Interviewer: The binder covers a mostly helical face of a bacterial plasmid stabilization protein, along with the edge of its N-terminal strand. The binder is a nanobody, numbered sequentially along its chain.

The target is: MIIEFLDEAEQELFEAAYWYESKEAGLGIRFRNEIFHILNRIIDDPLLWRERTGGYRRVNCLIFPYFVPFFIRGNKIIIAAIAHDHRKPGYWKSRA

The starting nanobody is: EVQLVESGGGLVQAGGSLRLSCVASGIILSGHLLAWYRQPPGNERDWVATILSGLTQYADSVKGRFTVSRDNAKNTLYLQMNSLEPEDTATYYCWDKQSKIWGQGTLVTVSS

How do they meet?

Designer: The nanobody's CDR loops lie across the target's Phe36 and nearby hydrophobic residues, with polar contacts around the rim. All structures and outcomes here are computed predictions, untested by experiment.

Interviewer: Does the binder substitution p.Leu33Asp raise, lower or preserve binding?

Designer: It lowers predicted binding sharply. Leu33, in CDR1, rests against the target's Phe36 and Ile43, and with aspartate no reliable pose emerges. Burying a charge on that hydrophobic patch is probably costly.

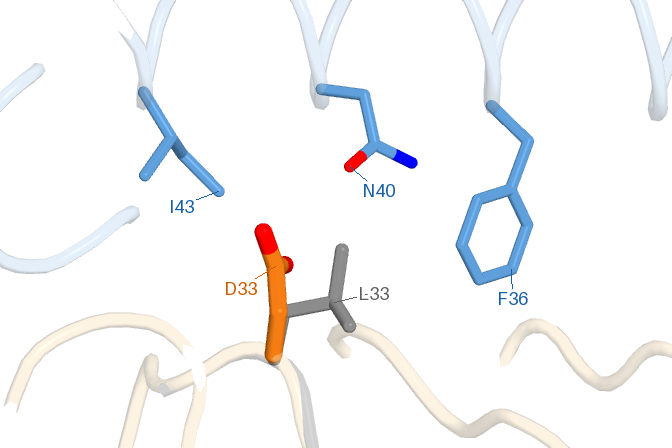
p.Leu33Asp overlaid on the earlier pose near Phe36, Asn40 and Ile43, with the old side chain gray, the new one orange and target residues blue. Only one of the repeated predictions is pictured each time, with dashes for its possible hydrogen bonds; some don't hold up in repeat predictions, and the text doesn't count them.

Interviewer: How does p.Thr50Lys affect the thermodynamic favourability of binding?

Designer: It goes up in the prediction, making this the current lead. Both residues at this CDR2 position touch the target's Phe36, and the binder's Leu33 now also reaches Asn40. Lysine's long aliphatic stem may cover the ring better.

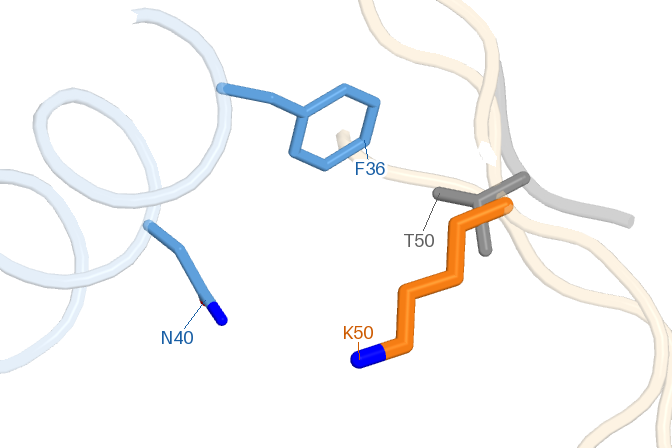
p.Thr50Lys with the target's Phe36 and Asn40.

Interviewer: Suppose I'm considering ordering p.Ser30Glu+p.Gly54Arg. Is it better or worse than the current lead?

Designer: Better, by prediction, and both substitutions carry forward. Position 30 in CDR1 only grazes the target's Ile2 either way. In CDR2, Gly54 has no steady contact, whereas arginine lies against the target's Phe14 and forms a salt bridge with Glu10. That is a plausible explanation, though this mutant doesn't separate the two changes.

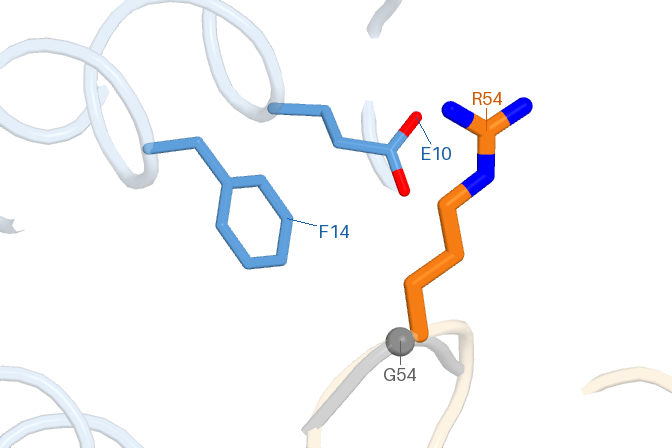
p.Gly54Arg with the target's Glu10 and Phe14.

Interviewer: Is it a worse binder after p.Leu33Phe?

Designer: Yes, it is predicted to bind far worse. Phenylalanine meets the same target residues as leucine, Phe36, Asn40 and Ile43, so the contacts don't explain the drop. The rigid ring may fit the space poorly.

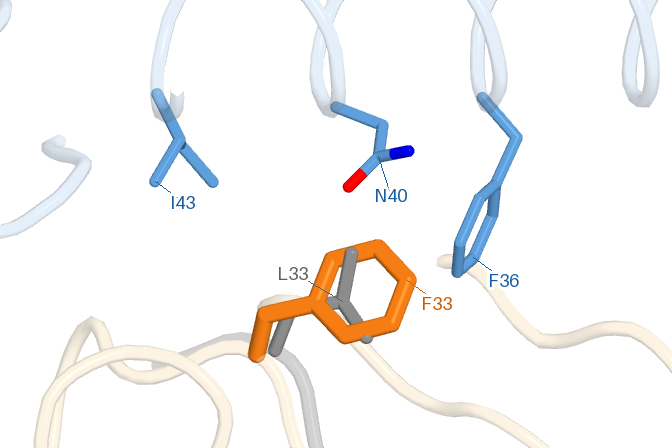
p.Leu33Phe with the target's Phe36, Asn40 and Ile43.

Interviewer: Does p.Ile51Pro+p.Leu55Phe raise, lower or preserve binding?

Designer: It greatly lowers modelled binding. In the current lead's CDR2, Ile51 only brushes the target's Phe36, while Leu55 nestles among Leu13, Arg32 and Phe36. The mutant has no dependable pose. Proline could distort the backbone, or phenylalanine could crowd the site; either might be responsible.

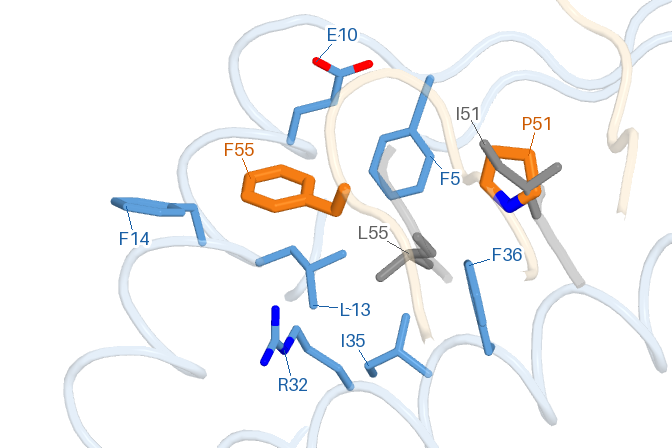
p.Ile51Pro+p.Leu55Phe with target residues including Leu13, Arg32 and Phe36.

Interviewer: What happens to the favourability of binding with p.Thr56His?

Designer: It is essentially unaffected in the prediction, so the current lead stays. Both side chains at this CDR2 position merely skim the target's Asn33 and Phe36, which may be why the swap matters little. The binder's Gln57 settles against Asn33 without clear benefit.

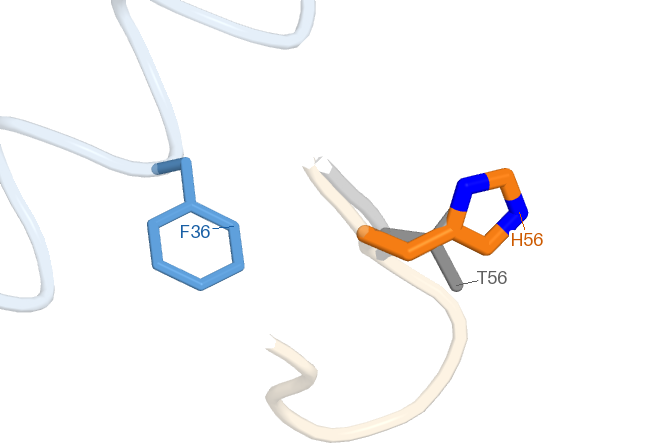
p.Thr56His beside the target's Phe36.

Interviewer: Would p.Gly31Phe+p.Gln98Met be a better or worse one to order?

Designer: Much worse; predicted binding drops and the pose becomes uncertain. Gly31 in CDR1 makes a backbone-to-backbone hydrogen bond with the target's Ile3. Gln98 in CDR3 hydrogen-bonds to the Met1 backbone and touches Ile43. A ring might obstruct the first pairing, and methionine lacks glutamine's amide, but I can't divide the blame.

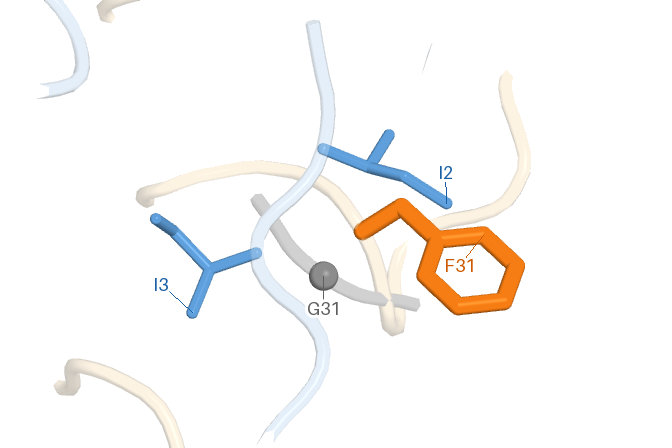
p.Gly31Phe overlaid on the earlier pose near the target's Ile2 and Ile3.

Interviewer: Does p.Leu52Ile+p.Leu55Phe make it a worse binder?

Designer: Yes, far worse, as computed. Position 52 in CDR2 keeps the target's Ile3, Phe36 and Leu39. Phe55 retains Leu13 and Phe36 but leaves Arg32 for Phe5, Glu10 and Phe14, while the binder's Arg54 loses its packing against Glu10. The ring may intrude on its neighbour, though it isn't tested alone.

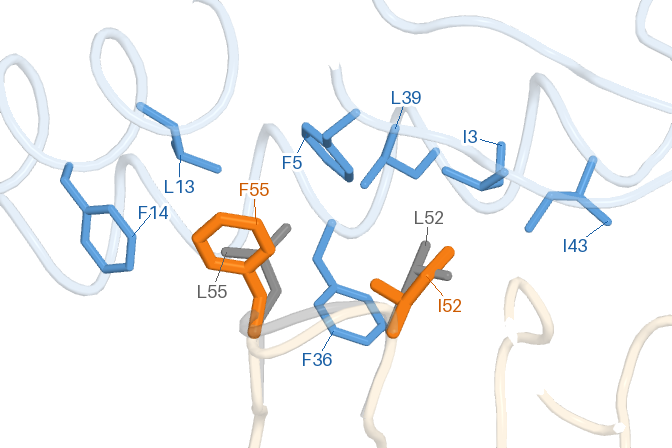
p.Leu52Ile+p.Leu55Phe with target residues including Ile3, Leu13, Phe14 and Phe36.

Interviewer: Is binding raised, lowered or preserved by p.Leu33Ala?

Designer: Lowered by a large margin, in the prediction. Alanine loses the target's Phe36 and scarcely reaches Asn40 and Ile43. The binder's Lys97 also loses its hydrogen bond to Asn40, although Gln57 gains packing with Asn33. With charged, larger and smaller replacements all faring badly, position 33 appears to need leucine's shape as well as its hydrophobicity.

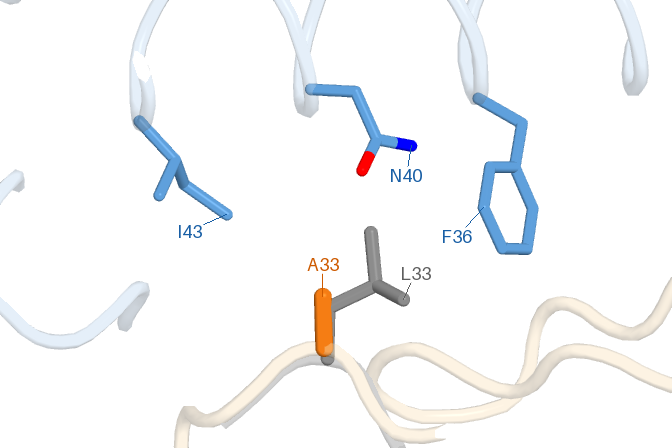
p.Leu33Ala with the target's Phe36, Asn40 and Ile43.

Interviewer: How does thermodynamic favourability respond to p.Leu52Ile+p.Gln57Ile?

Designer: It is predicted to go up, and this becomes the current lead. Ile52 keeps leucine's target partners, Ile3, Phe36 and Leu39. At 57, also in CDR2, a hydrogen bond to Asn33 gives way to nonpolar contact, and Phe36 stays covered. The binder's Leu55 additionally reaches Ile35. A snugger hydrophobic fit could explain it, but the credit belongs to the pair.

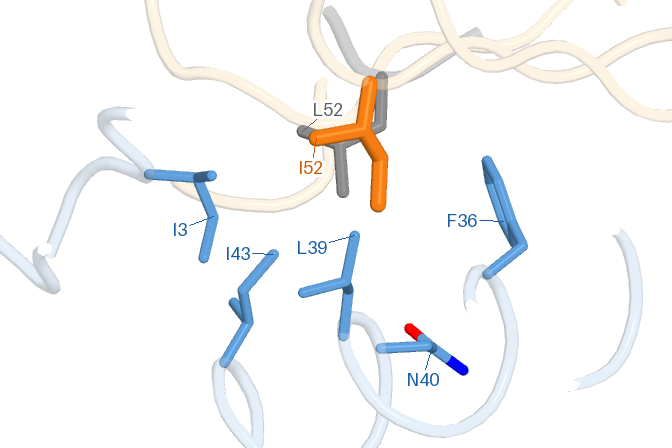
p.Leu52Ile with target residues including Ile3, Phe36 and Leu39.

Interviewer: If I order p.Ile52Leu+p.Arg54Gly, should I expect better or worse binding?

Designer: Worse; predicted binding drops. Position 52 keeps its partners, but glycine gives up the target's Glu10 and Phe14, and the binder's Ser53 loses a hydrogen bond to Glu10. This supports a role for arginine, though again two residues change together.

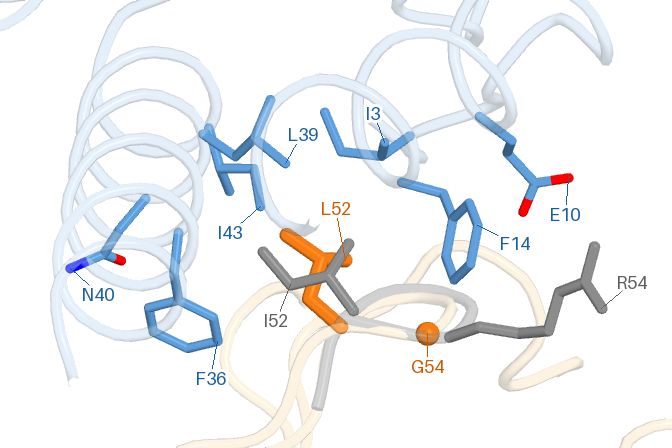
p.Ile52Leu+p.Arg54Gly with target residues including Ile3, Glu10, Phe14 and Phe36.

Interviewer: Is it a worse binder after p.Lys50Thr?

Designer: Yes, it is modelled to bind worse. Threonine still touches the target's Phe36, and the binder's Lys97 gains packing with Asn40, but Leu55 loses Ile35. Lysine is now favored in two backgrounds, perhaps because it helps seat neighbouring residues.

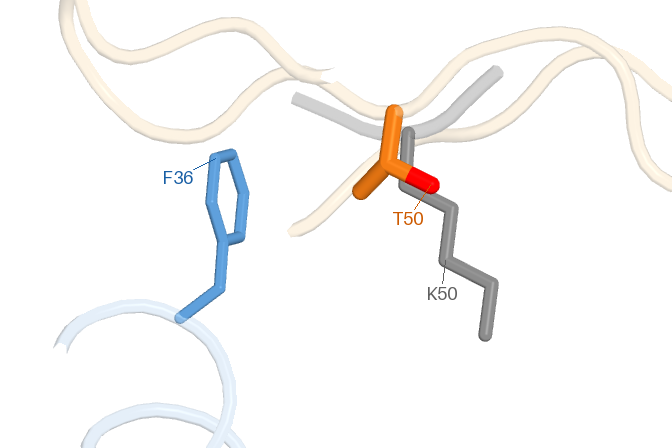
p.Lys50Thr beside the target's Phe36.

Interviewer: Does p.Leu55Trp raise, lower or preserve binding?

Designer: It lowers predicted binding steeply. Tryptophan keeps the target's Leu13, Arg32 and Phe36, adds Phe5 and Phe14, and hydrogen-bonds to Glu10, while the binder's Lys97 gains packing with Asn40. But Ile35 is lost, and the binder's Arg54 comes off Phe14. Like phenylalanine, it seems to spread into arginine's space, so extra contacts need not mean a better fit.

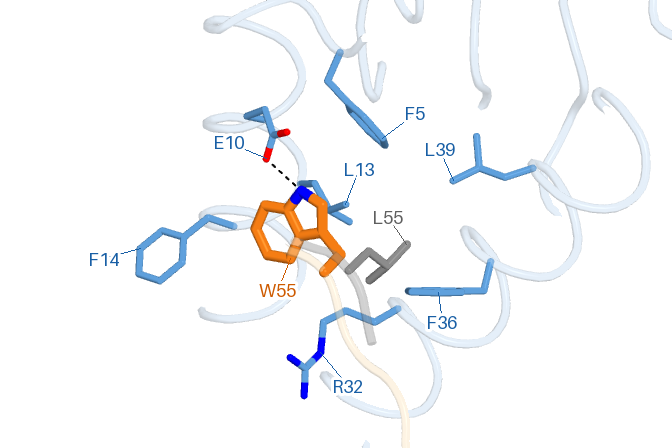
p.Leu55Trp with target residues including Glu10, Leu13, Phe14 and Phe36.

Interviewer: How is the favourability of binding affected by p.Leu55Val+p.Ile57Asp?

Designer: It goes far down in the prediction. The shorter valine keeps the target's Leu13 and Phe36 but loses Arg32 and Ile35. Aspartate loses Asn33 and puts a charge beside Phe36. Underfilling and the cost of shedding water from that charge could both contribute.

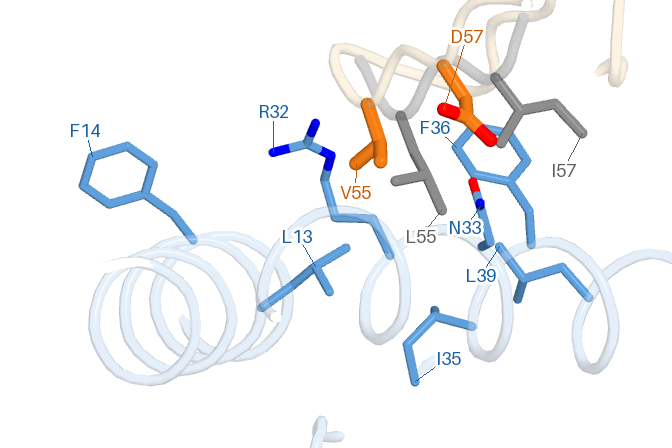
p.Leu55Val+p.Ile57Asp with target residues including Arg32, Asn33, Ile35 and Phe36.

Interviewer: And if I order p.Lys97Leu, is that better or worse than the current lead?

Designer: Far worse, by prediction, with no trustworthy pose. Lys97 in CDR3 lies along the target's Ile43, hydrogen-bonds to Asn40 and forms a salt bridge with Asp44. Leucine can make neither polar interaction, which likely removes an anchor.

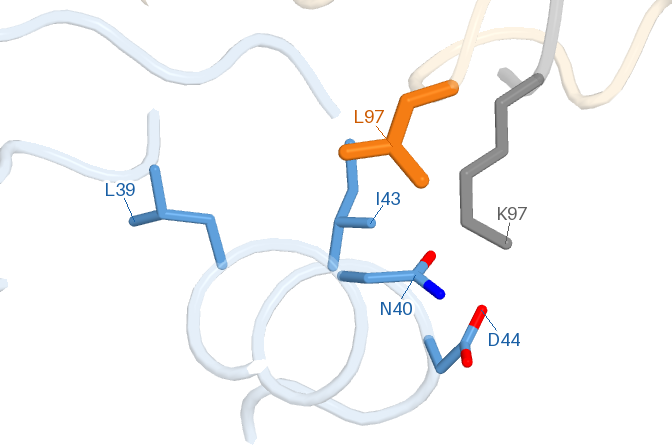
p.Lys97Leu with target residues including Asn40, Ile43 and Asp44.

Interviewer: Does p.Leu55Asp+p.Gln98Tyr leave it a worse binder?

Designer: Yes, predicted binding is much weaker and the pose is unresolved. Aspartate brings a charge to leucine's largely hydrophobic site among the target's Leu13, Arg32, Ile35 and Phe36. Tyrosine replaces the glutamine that bonds to the Met1 backbone. Either could be disruptive.

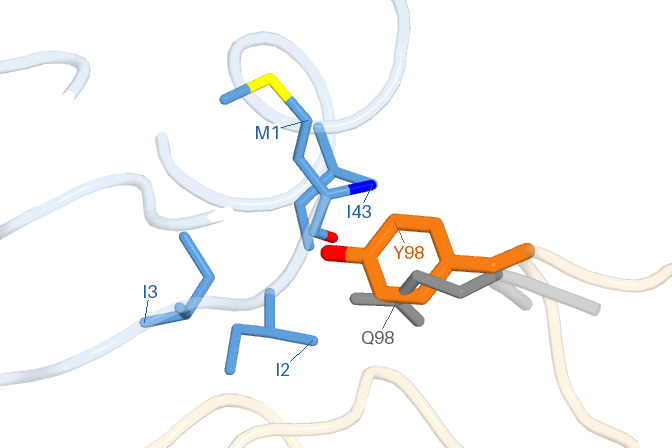
p.Gln98Tyr overlaid on the earlier pose near the target's Met1, Ile2, Ile3 and Ile43.

Interviewer: Which design comes out best overall?

Designer: The one carrying p.Ser30Glu+p.Thr50Lys+p.Leu52Ile+p.Gly54Arg+p.Gln57Ile. It is predicted to bind far better than the starting nanobody, with a confidently modelled interface.

Its sequence is: EVQLVESGGGLVQAGGSLRLSCVASGIILEGHLLAWYRQPPGNERDWVAKIISRLTIYADSVKGRFTVSRDNAKNTLYLQMNSLEPEDTATYYCWDKQSKIWGQGTLVTVSS

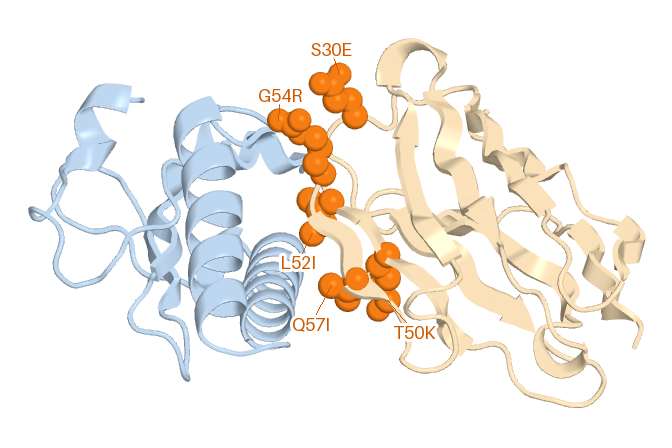
The whole final complex, with the target pale blue, the binder pale orange and side chains that differ from the start as orange spheres.

Interviewer: So what does this target want from a binder?

Designer: The predictions favor close-fitting aliphatic side chains around the target's Phe36: on the binder, leucine at 33 and 55, the lysine stem at 50, and isoleucine at 52 and 57, those two supported as a pair. At the rim they favor positive residues facing the target's acids, Lys97 at Asp44 and probably Arg54 at Glu10, which Ser53 also hydrogen-bonds. The binder's Gly31 and Gln98 hold the target's N-terminal backbone and look worth keeping, though each is only changed alongside another substitution. Positions 30 and 56 make little contact.

They disfavor aspartate against the hydrophobic patch, aromatic rings or smaller side chains in place of Leu33 and Leu55, and a purely hydrophobic replacement for Lys97.